A tyrosine on a helix of the target, the DMP19 C-terminal domain-containing DNA mimic protein from Paenibacillus, stands among small and hydrophobic residues on an otherwise acid-rich surface. The binder is an antibody Fv. All structures here are generated by a model, and all binding effects are computed from them rather than measured.

Target: MDKETVWQSIWQKVENDGQSSLNKYERIWLNVDGLIGDVNGGGLISFFYNHGADNYKETIEDLETIGAESAITLVNNIGSMFPDGVPPVNIEERNEIIDSWEHDELNEFFENLDEQFYAIMDDLENKLEPVIAEAIKLADE

Starting design: VH: QVQLVESGPGRVKPSQTLSLTCTVSGDSVSTSNYQWNWIRQPAGKELEWIGRIFRKGFTRYNPSLKSRVTISVDRSKNEFSLTLNSVTAADTAVYFCGRNNDFNYIEYWGQGTLVTVSS VL: AIQMTQSPSTLSASVGDRVTITCRASQDVRKLLAWYQQKPGKAPKLLIYDASSLQSGVPTRFSGSGSGTEFTLTISSLQPDDFASYYCQQVFRSGTFGRGTKVEIK

Predicted structure:
Amino acid sequence: MDKETVWQSIWQKVENDGQSSLNKYERIWLNVDGLIGDVNGGGLISFFYNHGADNYKETIEDLETIGAESAITLVNNIGSMFPDGVPPVNIEERNEIIDSWEHDELNEFFENLDEQFYAIMDDLENKLEPVIAEAIKLADE
Amino acid sequence: QVQLVESGPGRVKPSQTLSLTCTVSGDSVSTSNYQWNWIRQPAGKELEWIGRIFRKGFTRYNPSLKSRVTISVDRSKNEFSLTLNSVTAADTAVYFCGRNNDFNYIEYWGQGTLVTVSS
Amino acid sequence: AIQMTQSPSTLSASVGDRVTITCRASQDVRKLLAWYQQKPGKAPKLLIYDASSLQSGVPTRFSGSGSGTEFTLTISSLQPDDFASYYCQQVFRSGTFGRGTKVEIK
């Protein structure tokens, strides 16, 4: 199967049965691609406002699995700002906490983190490619 | 259905400040996970992204305009605003407000408002 | 900033023609490219996102392709409603637009 067909099947599995229905490679692909998409769309803070950070713990684990230490450091710069040192799973609770922060004071800091993430983006995508290849290989089996 | 409407003066004198407001219906500017954009188009020229605001104050601006631009939100009126300082004739354009989708592509656009910078 | 070079700047065509418009980025923008249609006095309308994904409500005669630095919008059989200007936009960094392509009646 081609990459796009496998990607569509991953979303079908999630829609029908949730993320727990994914194999290791499919989950890493989903979570890491989701992080990349959020950062490209609205910066790192967008990952925390959106449903991506519902799976923050899993996303950190998946980044560890592919050896993406620079990405972990950048994501955790914001993740550690939450009261318990990790963002809540509940998106509404998470958004209320972020909305309570001093946005004017943080805007430049977050912009700087985003620029650092952009600088490591190619390396992150390179680390993701073997995972995508394995997910495609397993889908053919 | 999401609707965006630009409002503000049609004419601004050189060296003064251009101020526009986008009124939003069908979505919430301050609690939506979407981004709220200003875009402009001089007559017969390409579209130019000005900047965007996310939630209560996370902003990004076109580097070419950043020194003169402020985008802000009024939560009570469900509006977001553009302020452009020290305008010249080069700032004459149709100004659009827009909301992006999840992938940062502008899905909803206002009808646009012409702002002419002239004496 | 990422430069977007769009060609041709103007294209004359007849109803029923296959029309191809090209957009070239000065650096790799992955698939993070949109195509918009704009008619005079109107706001742009999103046609294609993610290089090849058709926006809801857009006729299937429109298609997009490409990745990296080179992208194509194709209209398979031009209709009267398709005489308009077309713009690409990269959304990889800072949202740069192409200069546009005006599709005119021949």
């Amino acid at each position: 199967m081609d990459k796009e067909t496998v990607w569509q099947s991953i979303w079908q599995k999630v829609e029908n049965d949730g993320q727990s229905s994914l194999n290791k490679y499919e989950r890493i692909w989903l979570n890491v691609d989701g992080l990349i998409g959020d950062v490209n769309g609205g910066g790192l803070i967008s990952f925390f406002y959106n449903h991506g950070a519902d799976n923050y713990k899993e996303t950190i684990e998946d980044l560890e699995t592919i050896g993406a230490e620079s990405a972990i450091t950048l994501v955790n710069n914001i993740g550690s700002m939450f009261p318990d040192g990790v963002p809540p799973v509940n998106i509404e609770e998470r958004n209320e906490i972020i909305d309570s922060w001093e946005h004017d004071e943080l805007n430049e800091f977050f912009e700087n983190l985003d620029e650092q993430f952009y600088a490591i983006m190619d390396d992150l995508e390179n680390k993701l490619e073997p995972v995508i290849a394995e997910a495609i290989k397993l889908a053919d089996e | 259905q999401v609707q965006l409407v630009e409002s503000g003066p049609g004419r601004v004198k050189p060296s003064q400040t251009l101020s526009l407001t986008c009124t939003v219906s069908g979505d919430s500017v301050s609690t939506s996970n979407y981004q709220w954009n200003w875009i402009r188009q001089p007559a017969g020229k390409e579209l130019e992204w000005i900047g965007r605001i996310f939630r209560k104050g996370f902003t990004r601006y076109n580097p070419s305009l950043k020194s003169r631009v402020t985008i802000s939100v009024d939560r009570s009126k469900n509006e977001f605003s553009l302020t452009l300082n020290s305008v010249t004739a080069a700032d004459t354009a149709v100004y659009f407000c827009g909301r992006n989708n999840d992938f940062n592509y502008i899905e909803y656009w206002g009808q646009g408002t012409l702002v002419t910078v002239s004496s | 900033a990422i430069q977007m070079t769009q060609s041709p700047s103007t294209l004359s065509a007849s109803v029923g023609d296959r029309v191809t418009i090209t957009c070239r980025a000065s650096q790799d923008v992955r698939k993070l490219l949109a195509w918009y249609q704009q008619k005079p006095g109107k706001a742009p309308k999103l046609l294609i996102y993610d290089a090849s994904s058709l926006q809801s409500g857009v006729p299937t005669r429109f298609s997009g392709s490409g990745s990296g630095t080179e992208f194509t919008l194709t209209i398979s059989s031009l209709q009267p409603d398709d005489f308009a200007s077309y713009y690409c936009q990269q959304v990889f960094r800072s949202g740069t637009f192409g200069r546009g392509t005006k599709v005119e009646i021949k």

Binder residues are marked VH or VL and numbered sequentially along each chain; unmarked residues belong to the target. Initially, that tyrosine, Tyr49, meets VH CDR-H1 and CDR-H2, while VL lies against Asn40, Tyr118 and the acids nearby.

When VL Arg30Tyr in CDR-L1 and VL Val91Pro and Arg93Leu in CDR-L3 are introduced, predicted binding declines sharply. VL Tyr30 packs against Met121, Asp122 and Glu125 and hydrogen-bonds to the Met121 backbone, but gives up the arginine's salt bridges to those acids. The CDR-L3 replacements contact much the same residues as before. Lost positive charge is a plausible cause, though no substitution is isolated.

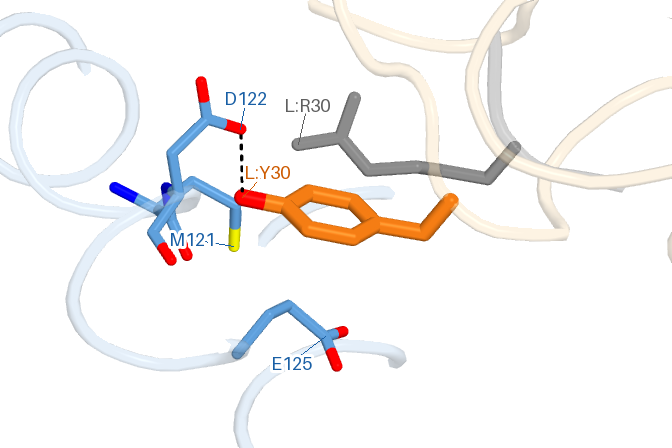
VL Arg30Tyr beside Met121, Asp122 and Glu125, with the old side chain gray, the new one orange and target residues blue. In every panel, a dashed line is a polar contact in that particular model; the discussion ignores those that don't recur across predictions.

The predicted outcome of VH Phe54His with Gly57Ser, both in CDR-H2, is weaker engagement. VH Phe54 packs against Ile45, Ser46 and Tyr49; histidine keeps Tyr49 and hydrogen-bonds to Ser46 but loses Ile45. VH Ser57 adds a hydrogen bond to His103. The more polar ring may suit this hydrophobic patch less well, and the starting design stands.

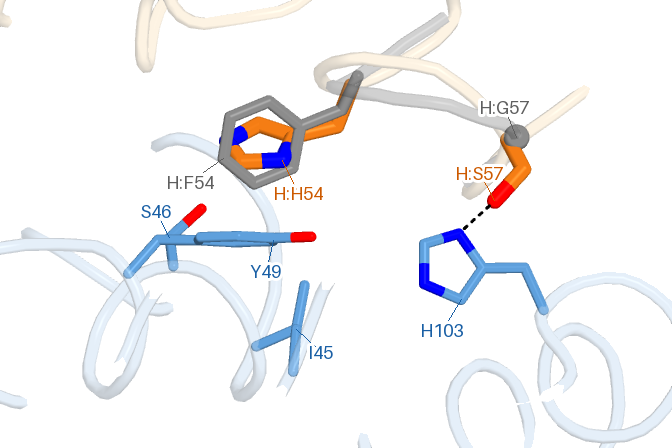
VH Phe54His and Gly57Ser with Ile45, Ser46, Tyr49 and His103.

There is reason to expect that VH Arg55Ile in CDR-H2 with VL Ser94Lys in CDR-L3 strengthens binding. VH Ile55 packs on Ile45 and Tyr49, surrendering a salt bridge to Asp99 that VH Lys56 takes over, while VH Phe54 moves toward Gly42. VL Lys94 pairs with Glu111 and Glu115, where serine made no steady contact. That charge pairing may explain the gain, although the substitutions arrive together. This candidate becomes the running best.

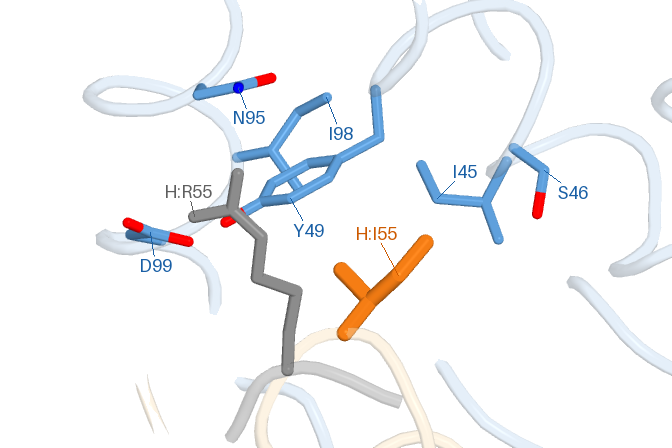
VH Arg55Ile with Ile45, Tyr49, Asn95 and Asp99.

Combining VH Arg60Met in CDR-H2 with VL Phe92Leu in CDR-L3 seems to hurt predicted binding badly. Beforehand, VH Arg60 hydrogen-bonds to Asn107, packs on Glu111 and pairs with Asp114, and VL Phe92 rests on Asn40. Methionine cannot supply that charge, but the candidate has no reliably modelled placement, so its contacts cannot be read.

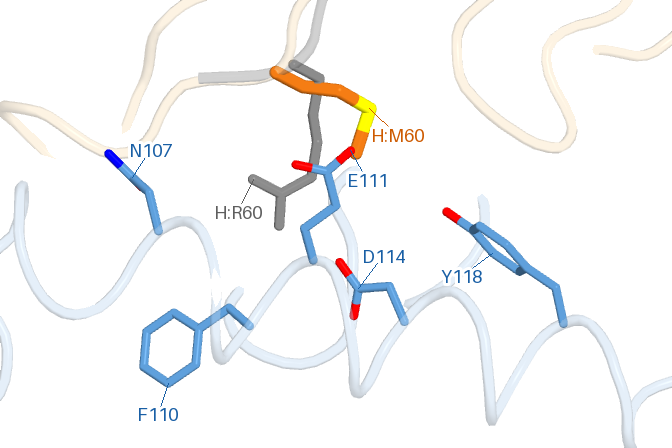
VH Arg60Met with Asn107, Glu111 and Asp114.

The variant carrying VH Arg52Tyr, Ile55Arg and Gly57Ser, all in CDR-H2, is predicted to bind better and becomes the running best. The restored VH Arg55 regains Asn95 and Asp99, VH Ser57 hydrogen-bonds to Asp104, and VH Phe54 returns to Ile45 and Tyr49. VH Tyr52, like the arginine before it, only grazes the target. Credit cannot be divided, but the recovered salt bridge suggests that VL Lys94 was the useful half of the earlier pair.

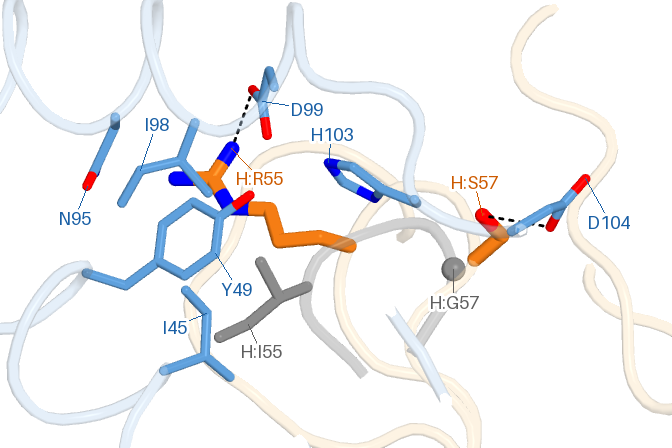
VH Ile55Arg and Gly57Ser with Tyr49, Asn95, Asp99 and Asp104.

Once VH Asn104Tyr is made in CDR-H3, the binder is expected to grip more tightly than the running best. Asparagine packs only on Gly41. Tyrosine covers Asp38, Gly41 and Gly42 and hydrogen-bonds to Asp38 and Asn50. Glycines leave backbone exposed, which probably lets the ring lie close while its hydroxyl reaches polar partners. The substitution is carried forward.

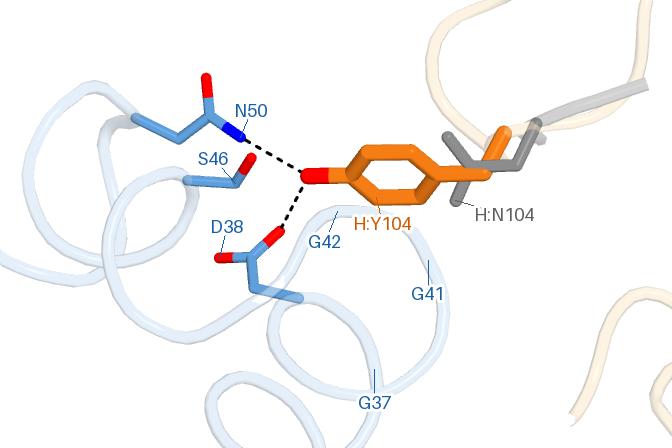
VH Asn104Tyr with Asp38, Gly41, Gly42 and Asn50.

When VH Phe58Asp and Arg60Gln in CDR-H2 are introduced with VL Arg93Val, predicted binding falls steeply. VH Phe58 had packed among Ile45, Tyr49, His103 and Phe110, VH Arg60 had paired with Asp114, and VL Arg93 had engaged Asn40 and Tyr118. None of the replacements keeps a steady contact, and the binder shifts position. Lost aromatic packing and a more negative charge could both contribute.

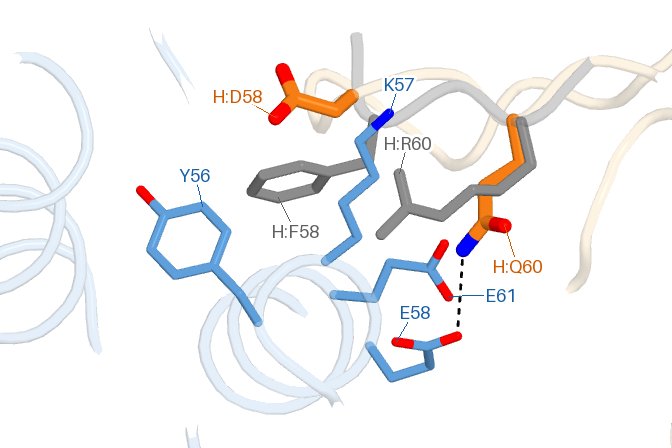
VH Phe58Asp and Arg60Gln, with the old binder laid onto the new pose, near target Tyr56, Lys57, Glu58 and Glu61.

The computed outcome of VH Asn33Met in CDR-H1 is essentially no change. Asparagine hydrogen-bonds to Asn50 and the Tyr49 backbone, whereas methionine simply packs on both residues. Packing apparently compensates for the polar contacts, and the running best keeps asparagine.

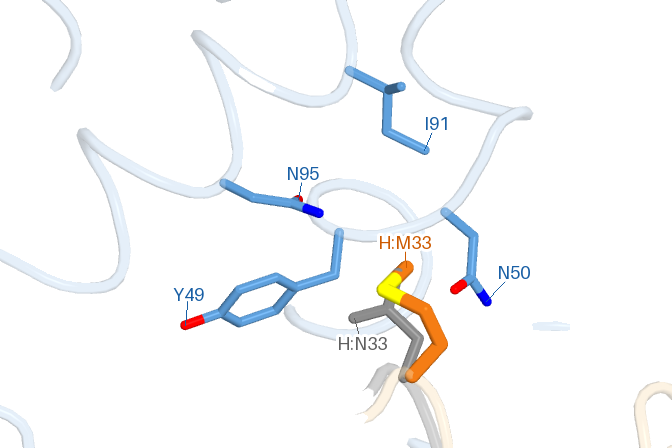
VH Asn33Met with Tyr49 and Asn50.

There is reason to expect that VL Phe92Leu alone makes binding neither stronger nor weaker. Leucine only brushes Asn40, so the ring's packing there appears dispensable. This points to VH Arg60Met as the likelier cause of the earlier large loss, although the background has since changed. The substitution is not retained.

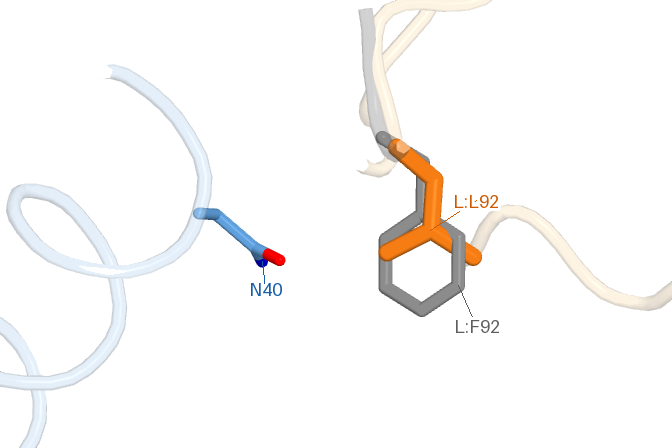
VL Phe92Leu beside Asn40.

Pairing VH Tyr52Asp with VL Phe92Leu seems to hurt predicted binding. VH Tyr52 skims Gly41 and Gly42; aspartate makes no steady contact, and VH Gln35 loses its hydrogen bond to the Gly41 backbone. Because VL Leu92 is neutral alone, the aspartate is implicated, perhaps through repulsion from the acidic target.

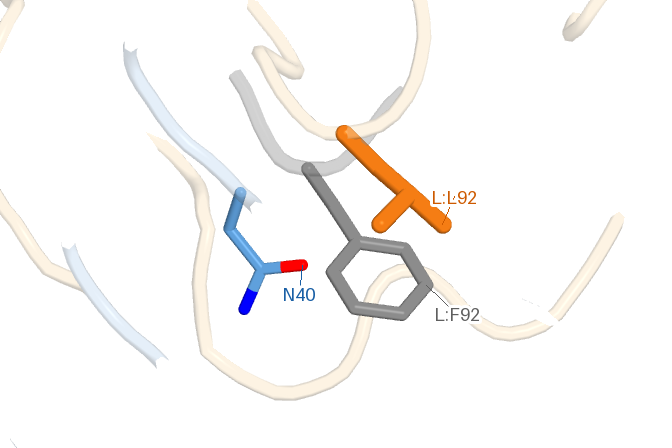
VL Phe92Leu, in the paired candidate, beside Asn40.

The VH Tyr104Leu variant is predicted to bind far worse and is dropped. Leucine retains only Gly41, losing the packing on Asp38 and Gly42 and the hydrogen bonds to Asp38 and Asn50. Hydrophobic bulk alone evidently does not replace tyrosine's flat ring and polar tip.

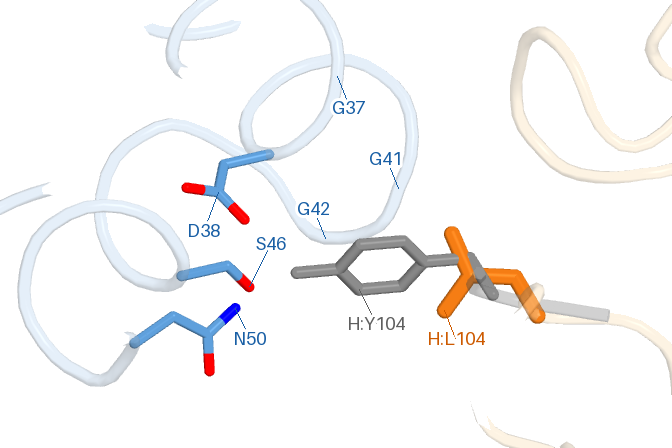
VH Tyr104Leu with Asp38, Gly41, Gly42 and Asn50.

Once VH Arg55Lys, Lys56Glu and Tyr104Trp are made, the modelled grip is much looser. VH Lys55 preserves the Asp99 salt bridge, but VH Glu56 loses the lysine's contacts with Asp99 and His103, placing an acid near an acid. VH Trp104 covers Gly41, Gly42 and Ser46 without bonding to Asp38 or Asn50. Either of these last two substitutions could account for the loss.

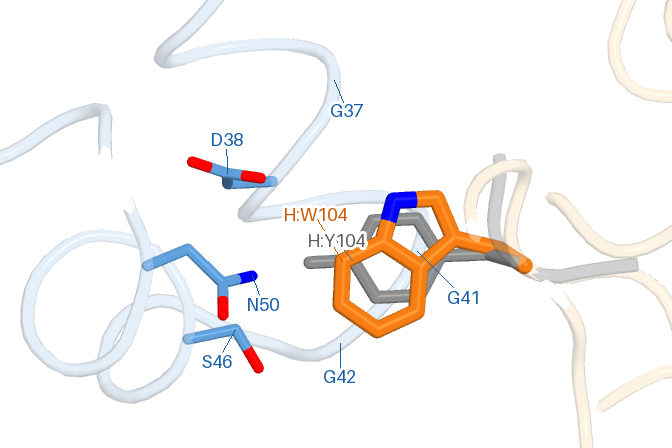
VH Tyr104Trp with Asp38, Gly41, Gly42, Ser46 and Asn50.

When VH Tyr52Arg is introduced, predicted binding holds steady. The restored arginine gains a hydrogen bond to the Gly42 backbone, while VH Gln35 loses its bond to Gly41. Tyrosine stays, but it probably contributed little to the gain when it arrived with VH Arg55 and Ser57.

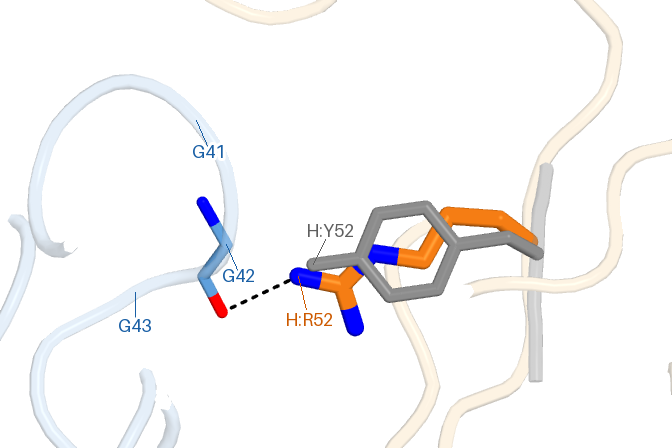
VH Tyr52Arg with Gly41, Gly42 and Gly43.

The computed outcome of VH Lys56Phe and Thr59Gly in CDR-H2 with VL Phe92Tyr is no appreciable change. VH Phe56 still packs on Asp99 and His103, without lysine's hydrogen bond to the Asp99 backbone. VH Gly59 keeps the backbone bond to Asn107 but loses threonine's side-chain bond, and VL Tyr92 still meets Asn40. Positive charge at VH 56 thus appears optional. None is carried forward.

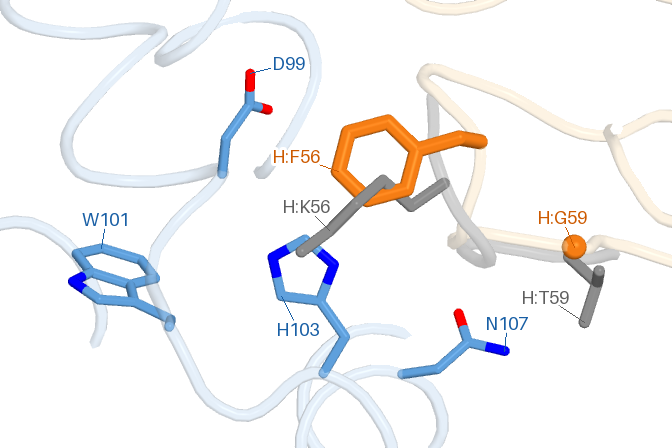
VH Lys56Phe and Thr59Gly with Asp99, His103 and Asn107.

There is reason to expect that VH Phe58Tyr leaves binding about the same. The ring keeps Ile45, Tyr49 and Phe110 and trades His103 for Asn107, while VH Lys56 and Ser57 lose hydrogen bonds. Preserved aromatic packing probably explains the tolerance, and phenylalanine stays.

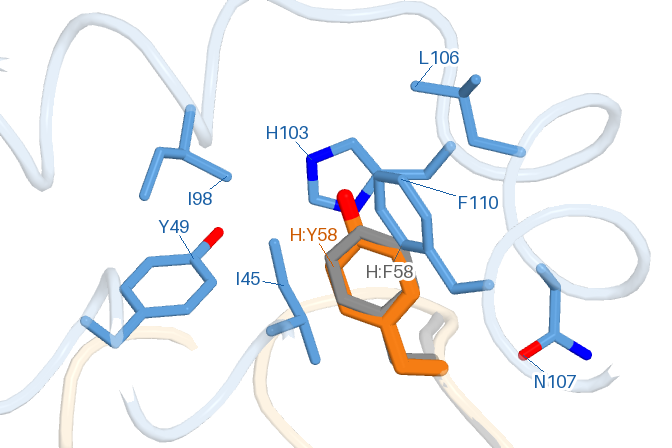
VH Phe58Tyr with Ile45, Tyr49, His103, Asn107 and Phe110.

The best design overall is the candidate that introduced VH Asn104Tyr, which also carries VH Arg52Tyr, VH Gly57Ser and VL Ser94Lys. It has a confidently modelled interface and is predicted to bind far better than the starting design.

Final design: VH: QVQLVESGPGRVKPSQTLSLTCTVSGDSVSTSNYQWNWIRQPAGKELEWIGYIFRKSFTRYNPSLKSRVTISVDRSKNEFSLTLNSVTAADTAVYFCGRNNDFYYIEYWGQGTLVTVSS VL: AIQMTQSPSTLSASVGDRVTITCRASQDVRKLLAWYQQKPGKAPKLLIYDASSLQSGVPTRFSGSGSGTEFTLTISSLQPDDFASYYCQQVFRKGTFGRGTKVEIK

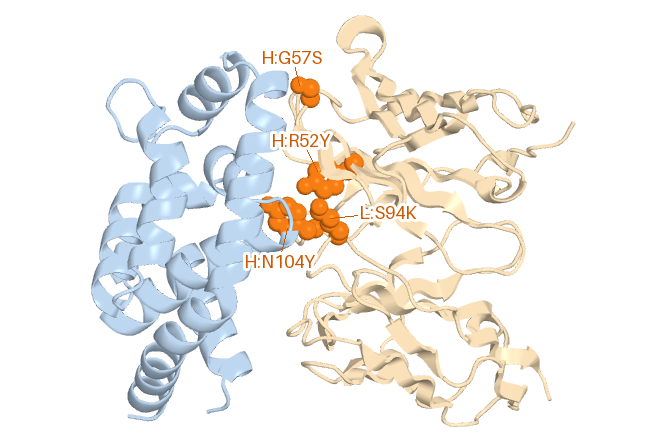
The final complex, with the target pale blue, the binder pale orange and side chains that differ from the start as orange spheres.

For this target, the predictions favor aromatic packing flanked by positive charge. The clearest preference is tyrosine at VH 104, covering Gly41 and Gly42 and bonding to Asp38 and Asn50. Phenylalanine at VH 54 and phenylalanine or tyrosine at VH 58 suit the Ile45 and Tyr49 patch. Basic side chains match the surrounding acids: VH Arg55 at Asp99, VH Arg60 at Asp114, VL Lys94 at Glu111 and Glu115, and VL Arg30 at Asp122 and Glu125, though their support comes from combined substitutions. VH 33 and VL 92 tolerate the alternatives tried, and VH 52 accepts tyrosine or arginine. The predictions disfavor leucine at VH 104, new acids in CDR-H2, and combinations that strip arginine from VH 60, VL 30 or VL 93.